Side-chain changes in a nanobody against a BFN domain protein

The target, a BFN domain-containing protein from Oxalobacteraceae: MSYSIQSIVALRGVFPCELPDALEVVELKGGVEMIPLGTIAREFHGIPFLPLTDEGDVELPSALTQLCTQIAMRGDFAYIEAEVFGGAGTQAYVLFSGGKAGSPIVANDAINYALQLLGVRTGKDSDEFESVGLGRHRETDSWLTHSPSIQIIEP

The starting nanobody (VHH): EVQLVESGGGLVQPGGSLRLSCAASGYTFSLYNMGWYRQAPGKGREFVAAIDTDGDTKYADSVKGRFTISRDNSKNTVYLQMNSLRAEDTAVYYCAAWRPDSINPSYWGQGTQVTVSS

Co-folded model of the target and the binder:
């Protein structure tokens, strides 16, 4: 019923084996992967909660841009957000291409459009969101309950 | 062809009650979440209430305790019982349907007017 997500998404093969601390890759359907930006990841990296959809920011916060650009990505990827309640709400994305952030897009169907730009193709009677299985969990931290550990590098 | 047809709107005094119905056809009703939304003149469409395929409900804070959503899968119908109506409840009320694994409604009704007038 409610849906909240804050994540990086890309086709399989784009995320490097080495990631910054507190980040992990989760496999989706259709050859898509995600890096959920849950509570721990946001606190560790100084990332605001839903800056585009909840706070109404018109630019991606610098901490988030810096995180996305320091990762040695092997192709295009997108940052996505949504906060939807009862099928109504706000979605946003930022496409990163050639290591550079595009302009944020805030739109009702922003996640489907971002997935299209990354090359996701749909079958009959499903949209991109459904086809990659982004509805499997309804909030960002729920994607991380299957992680074996939280890796925080201590001094 | 999918159709959602609302009925039961009308003019009512403050404190009164109305019951809205939404008759659905053209899809497998029991597999869809159902909801009610409303739009007052010059405002955006807002969430009112939803009921999922398991019968669990959710309400906007502004209507909690006054409105009750229900569904009857044998009649392909969702209802909104509206009690203790206020002037600010005046709006066009829309029925909507979406699959549990989606975040956007797939189907919308044409709406029914509810007017609460002192």
């Amino acid at each position: 019923m409610s849906y909240s997500i804050q994540s990086i998404v890309a086709l399989r093969g784009v995320f490097p084996c080495e990631l910054p601390d507190a980040l992990e890759v989760v496999e989706l359907k259709g050859g898509v992967e995600m890096i959920p930006l849950g509570t721990i990841a946001r606190e560790f990296h100084g990332i605001p909660f839903l800056p585009l959809t909840d706070e109404g920011d018109v630019e991606l916060p610098s901490a988030l841009t810096q995180l996305c650009t320091q990762i040695a990505m092997r192709g295009d990827f997108a940052y996505i957000e949504a906060e939807v309640f009862g099928g109504a709400g706000t979605q946003a994305y930022v496409l990163f291409s050639g290591g550079k952030a595009g302009s944020p897009i805030v739109a009702n169907d922003a996640i489907n459009y971002a997935l299209q730009l990354l090359g996701v193709r749909t079958g009959k009677d499903s949209d991109e969101f459904e086809s990659v299985g982004l509805g499997r969990h309804r909030e960002t931290d729920s994607w991380l309950t299957h992680s074996p550990s939280i890796q925080i590098i201590e001094p | 062809e999918v159709q959602l047809v609302e009925s039961g709107g009308g003019l009512v005094q403050p404190g009164g009650s109305l019951r809205l119905s939404c008759a659905a056809s053209g899809y497998t009703f029991s597999l869809y979440n159902m909801g009610w939304y409303r739009q007052a003149p010059g405002k955006g469409r807002e969430f009112v209430a939803a009921i999922d395929t398991d019968g669990d409900t959710k309400y906007a804070d502004s209507v909690k305790g006054r409105f009750t959503i229900s569904r009857d899968n044998s009649k392909n119908t969702v209802y909104l019982q509206m009690n203790s109506l206020r002037a600010e409840d005046t709006a066009v009320y829309y029925c909507a349907a979406w699959r549990p694994d989606s975040i956007n409604p797939s189907y919308w009704g044409q709406g029914t007017q509810v007017t609460v007038s002192s």

The target site included the N-terminal Met1, strand residues such as Tyr3, Phe85 and Gln91, and the small loop residues Gly86, Gly87 and Ala88. It extended to loops bearing Asn108, Asp125 to Asp127 and Gly135, and to helical Phe129 and Glu130. Residues are numbered sequentially along each chain, not by an antibody scheme. All structures and outcomes were computed, and none was checked by experiment. The starting nanobody could not be placed reliably on the target.

1. D56Q/I103V ranked lower than the starting design. It removed a negative charge from CDR2 and a methyl group from CDR3. Neither design had a dependable pose, so contacts could not explain the difference. The starting sequence was kept.

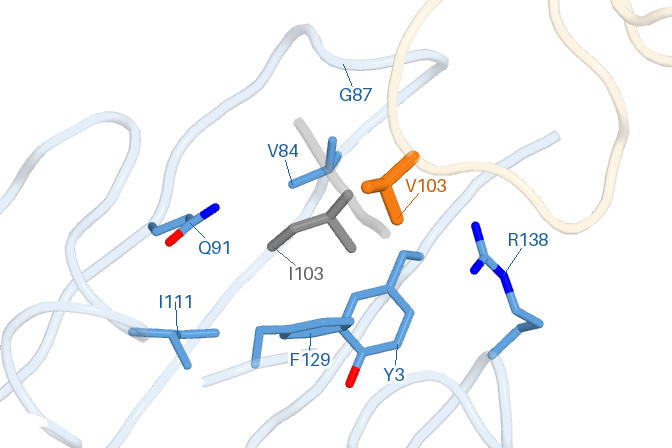
I103V near target Tyr3, Gln91 and Phe129, with the old side chain gray, the new one orange and target residues blue. Each close-up shows one of several predicted models, with close polar atoms joined by dashes; the discussion ignores those that don't recur across predictions.

2. K58Y/P105H ranked far higher and became the best design so far. A defined complex appeared, in which CDR2 Tyr58 hydrogen-bonded to the backbone of target Met1 and lay against Met1 and Gly86. His105 in CDR3 only grazed target Gly87. A ring suits the exposed backbone around a glycine, so tyrosine was the likelier contributor, although neither change was tested alone.

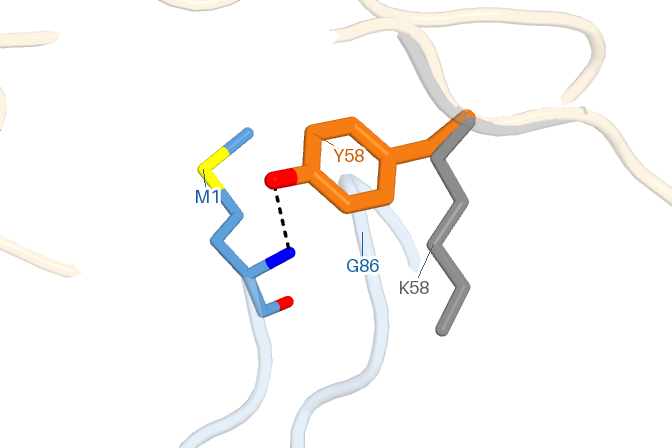
K58Y beside target Met1 and Gly86, with the old binder superimposed on the new pose.

3. D101N/S102A was a much poorer predicted binder and was dropped. In CDR3, Asp101 had sat close to the like-charged target Glu130, and Ser102 had hydrogen-bonded to target Asp127. The changes removed that charge and that hydroxyl, and the pose became uncertain. The old contacts could not show whether either change or their combination was responsible.

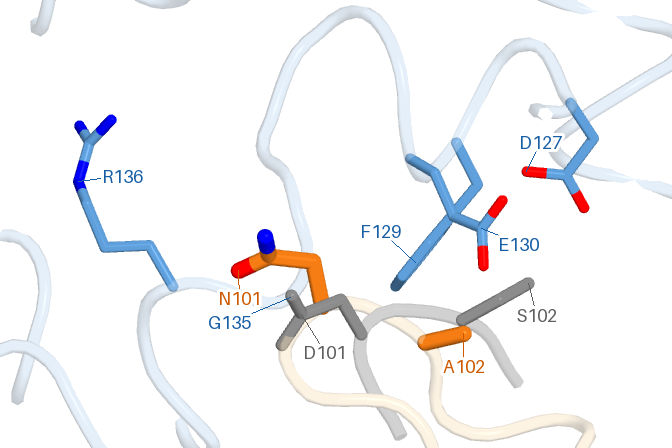
D101N/S102A with target Asp127, Phe129 and Glu130.

4. R99Q/H105N was predicted to bind far more weakly and was not kept. CDR3 Arg99 had formed a salt bridge with target Glu130, which neutral glutamine cannot reproduce, whereas His105 had made only marginal contact. No reliable pose remained, and the lost positive charge seemed the more probable cause.

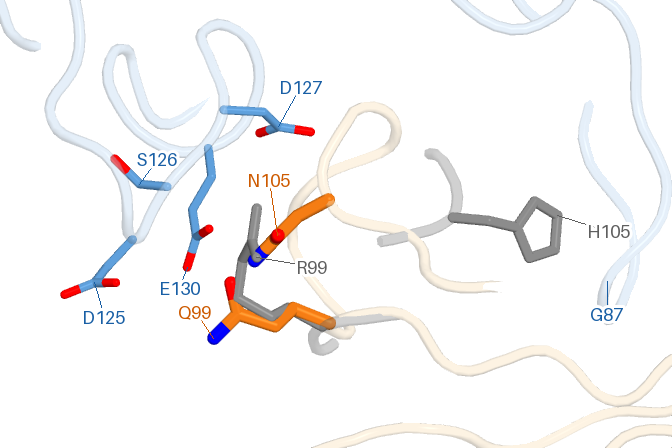
R99Q/H105N overlaid on the earlier pose, near target Gly87, Asp125 and Glu130.

5. Y58E/S102N ranked about level with the best design so far, which stayed in place. Glu58 kept a hydrogen bond to the target's Met1 backbone but rested against Phe85 instead of Met1 and Gly86. Asn102 preserved the bond to target Asp127 and added contact with Phe129. Framework residues Tyr37 and Phe47 also shifted their contacts, both reaching target Phe85, so gains may have offset losses.

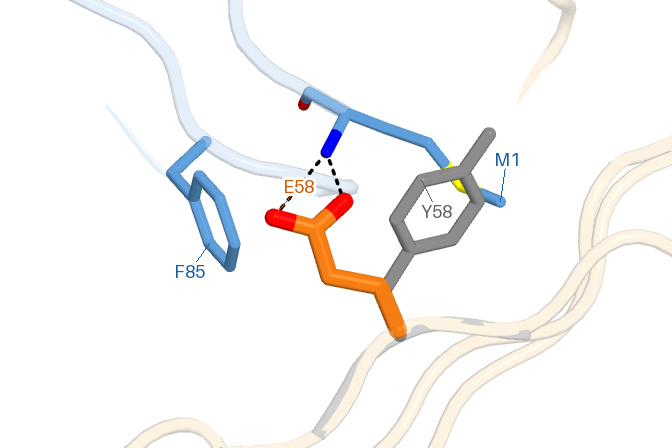
Y58E with target Met1 and Phe85, the old binder superimposed on the new pose.

6. S102A/H105P ranked higher and became the best design so far. Ala102 gave up the hydrogen bond to target Asp127 and settled against Glu130, while the restored Pro105 made no lasting contact. The binder's Asp101 no longer crowded the charge of Glu130, its Asn104 bonded to the backbone of target Asn108, and its Phe47 reached Gly86. Tyr37 and Trp98 lost contact with target Gly87. A better-seated CDR3 may explain the gain, which belonged to the pair of changes.

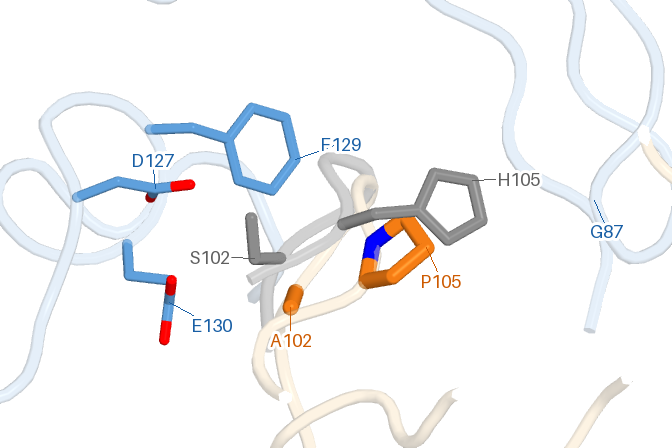
S102A/H105P with target Gly87, Asp127, Phe129 and Glu130.

7. With Y58R/D101G, predicted affinity fell sharply, and the candidate was discarded. Tyr58 had covered target Met1, Phe85 and Gly86, whereas Asp101 had only brushed Phe129, Gly135 and Arg138. The model no longer settled on a pose. Arginine may have suited the largely nonpolar patch poorly, and glycine may have loosened CDR3.

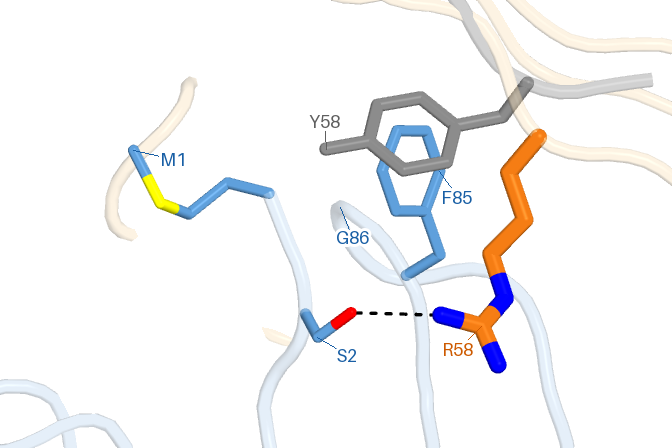
Y58R among target Met1, Ser2, Phe85 and Gly86.

8. Y58G/A102S ranked far lower and was set aside. Gly58 lost the tyrosine's hydrogen bond and all its steady packing. Ser102 regained the bond to target Asp127, and the binder's Asn104 switched from the Asn108 backbone to Asp109. Because serine had supported a good pose in candidate 2, the missing tyrosine probably accounted for more of the loss.

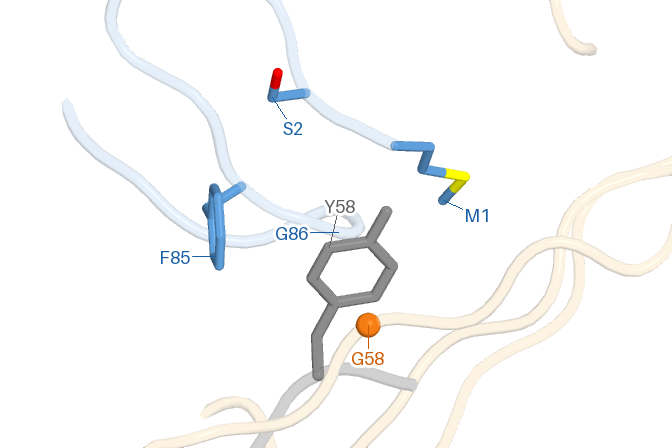
Y58G with target Met1, Phe85 and Gly86.

9. D52H/Y58H was a far poorer predicted binder, leaving the best design so far unchanged. Asp52 and Tyr58, both in CDR2, had each touched target Met1 and hydrogen-bonded to its backbone. With histidines in their places, no trustworthy pose emerged. Histidine can form hydrogen bonds, but its shape and reach may not have matched this chain end.

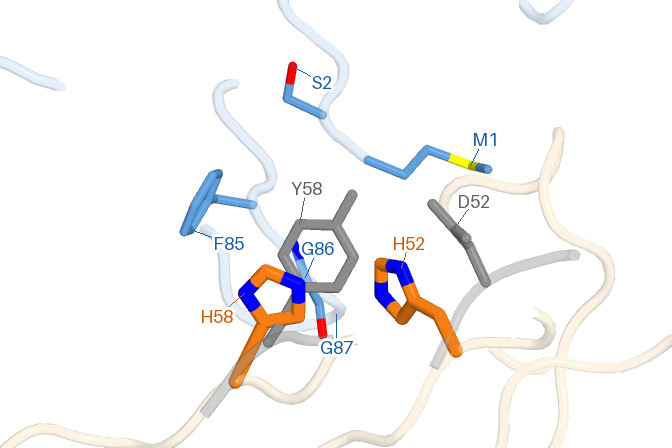
D52H/Y58H around target Met1, Phe85 and Gly86.

10. D52E/I103V was predicted to bind much more weakly and was rejected. Both changes were conservative, yet the placement became unreliable. The extra methylene of glutamate may have displaced the group that bonded to target Met1. Valine may have underfilled the space where Ile103 had nestled among target Tyr3, Val84, Gln91 and Phe129.

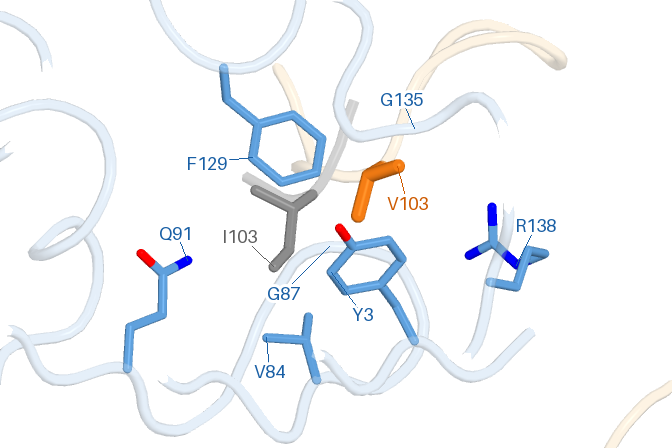
I103V with target Tyr3, Val84, Gln91 and Phe129.

11. D52A/A102P ranked much lower and was not carried forward. Alanine lacked the carboxylate with which Asp52 had engaged target Met1. Proline constrained the CDR3 backbone where Ala102 had met target Glu130. Either change could have caused the loss of a defined pose.

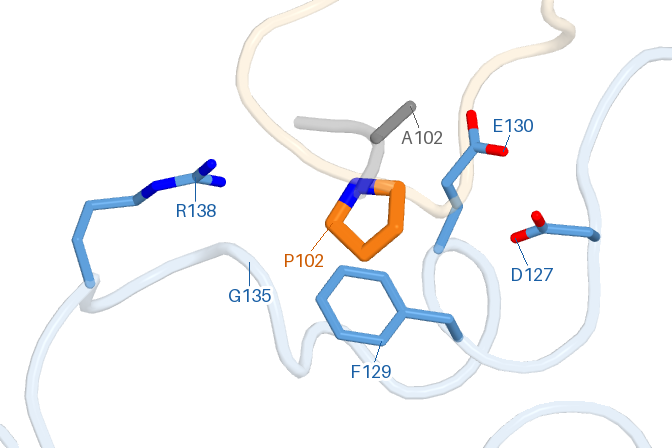
A102P overlaid on the earlier pose, near target Asp127, Phe129 and Glu130.

12. R99T/A102W had far lower predicted affinity and was dropped. Arg99 had by now been bonding to the backbone of target Asp125 as well as pairing with Glu130. Threonine offered neither the reach nor the charge, and tryptophan put a large ring where a methyl had fitted. Both plausibly contributed to the uncertain pose.

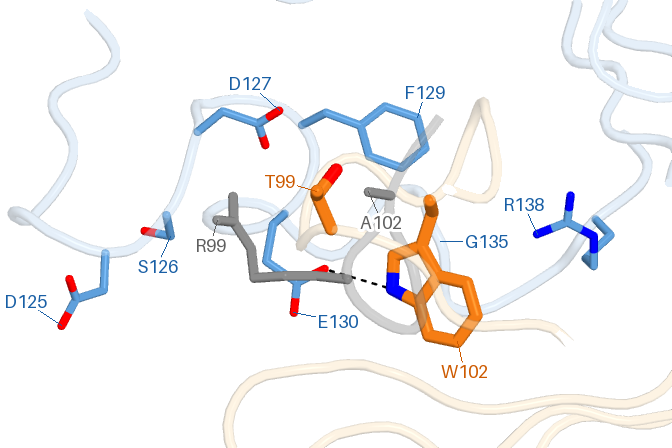
R99T/A102W with target Asp125, Asp127, Phe129 and Glu130.

13. Y58W/D101A ranked far below the best design so far, which was retained. Tryptophan kept position 58 aromatic, but it was bulkier and lacked the hydroxyl of the tyrosine that had bonded to target Met1. Alanine removed a side chain with only faint contacts. The complex could not be modelled reliably, suggesting that an aromatic ring was not enough, though a role for Ala101 remained possible.

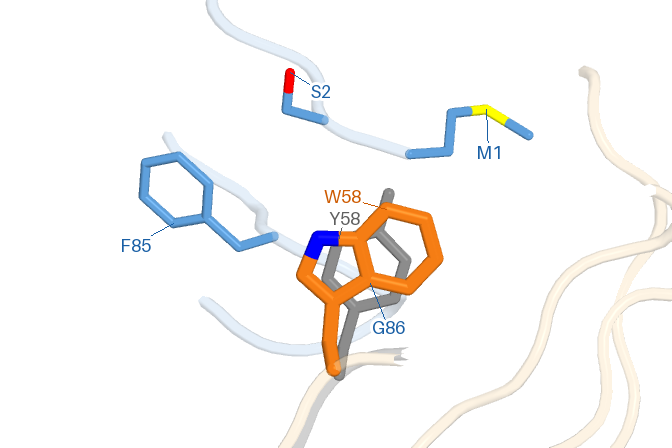
Y58W beside target Met1, Phe85 and Gly86.

14. Y58E/D101E was a much poorer predicted binder and was discarded. Tyrosine's contacts with target Met1, Phe85 and Gly86 gave way to an ill-defined pose. Glu58 had been tolerated in candidate 5, so its effect evidently depended on the rest of the sequence. The longer acid at position 101 might have been repelled by target Glu130, but no contacts confirmed this.

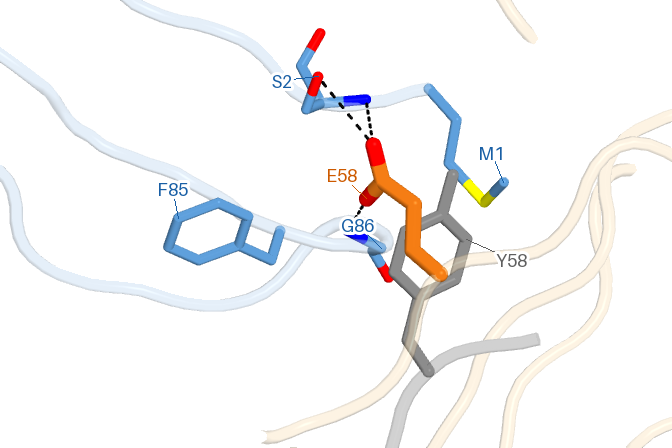
Y58E near target Met1, Ser2, Phe85 and Gly86.

15. M34E/D101N was predicted to bind more tightly and became the best design so far. Position 34 in CDR1 made no persistent target contact as either methionine or glutamate. Asn101 rested against target Gly135, where aspartate had made only glancing contact. A neutral amide may suit the neighborhood of Glu130, though an indirect effect of Glu34 could not be excluded. Asn101 and Ala102 had fared badly together in candidate 3, which had His105 and Met34, so context again mattered.

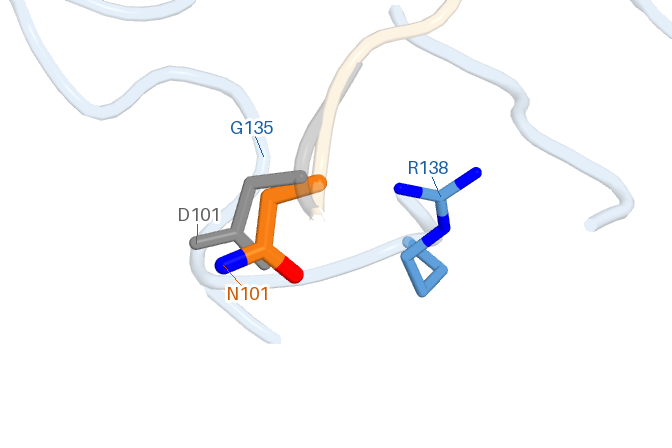
D101N with target Gly135 and Arg138.

16. E34M/Y58L ranked far lower and was not adopted. Leu58 still touched target Met1 and Phe85 but lost the backbone hydrogen bond and the Gly86 contact. The binder's Tyr37, Phe47 and Trp98 found new contacts at target Phe85 or Gly86, without rescuing the result. Met34 stayed off the interface and had served in earlier good designs, so the likelier lesson was that nonpolar packing alone did not replace tyrosine.

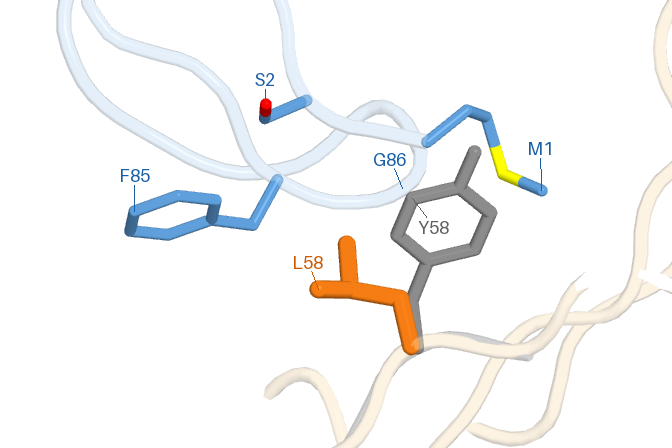
Y58L with target Met1, Phe85 and Gly86, the old binder superimposed on the new pose.

17. R99G/N104Y had much lower predicted affinity and was rejected. Arg99 had lain along target Asp125, Ser126 and Glu130, making its hydrogen bond and salt bridge. Asn104 had bonded to target Gln91 and the Asn108 backbone. Glycine removed one side chain and tyrosine replaced the other with a bulky ring. No credible pose survived, perhaps because both polar anchors of CDR3 were disturbed.

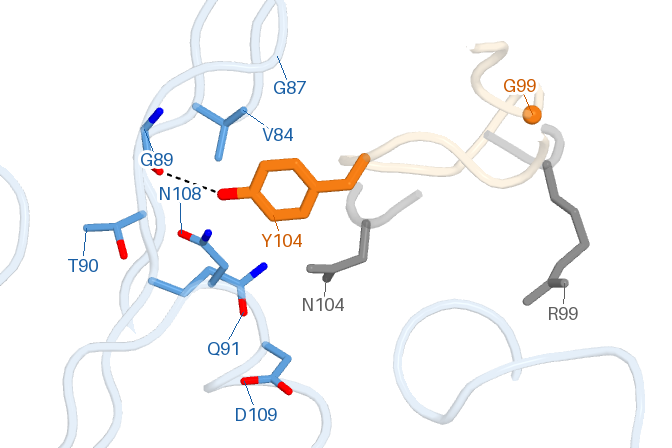
R99G/N104Y with target Gly87, Gln91, Asn108 and Asp109.

Candidate 15 was the best design overall. It differed from the start by M34E/K58Y/D101N/S102A and ranked far higher, with a confidently predicted interface.

Its sequence: EVQLVESGGGLVQPGGSLRLSCAASGYTFSLYNEGWYRQAPGKGREFVAAIDTDGDTYYADSVKGRFTISRDNSKNTVYLQMNSLRAEDTAVYYCAAWRPNAINPSYWGQGTQVTVSS

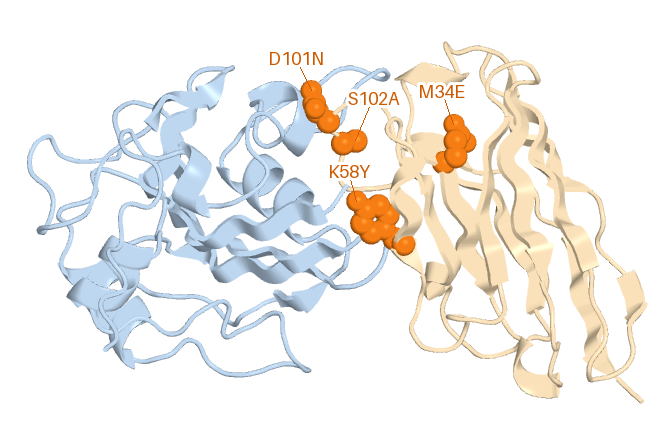
The final complex, with the target pale blue, the binder pale orange and side chains that differ from the start as orange spheres.

The predictions favored a binder that enclosed the target's Met1. Asp52 and Tyr58 hydrogen-bonded to its backbone, while Asn33, Ala50 and Trp98 surrounded it. Tyr58 also covered target Phe85 and Gly86, and framework Phe47 lay across Gly86 to Ala88. Position 58 did best with tyrosine's combination of packing and hydrogen bonding, and only glutamate, in one background, held level.

In CDR3, the predictions favored a long positive side chain, Arg99, for target Asp125 and Glu130, and a branched nonpolar one, Ile103, for Tyr3 and Phe129. They also favored the compact amide of Asn104 for target Gln91 and Asn108, with neutral Asn101 and small Ala102 beside Gly135 and Glu130.

They disfavored candidates that replaced Asp52 or Arg99, shortened Ile103, enlarged Asn104, or put proline or tryptophan at position 102. Because every candidate carried paired changes, these preferences remained inferences, best supported where several substitutions pointed the same way.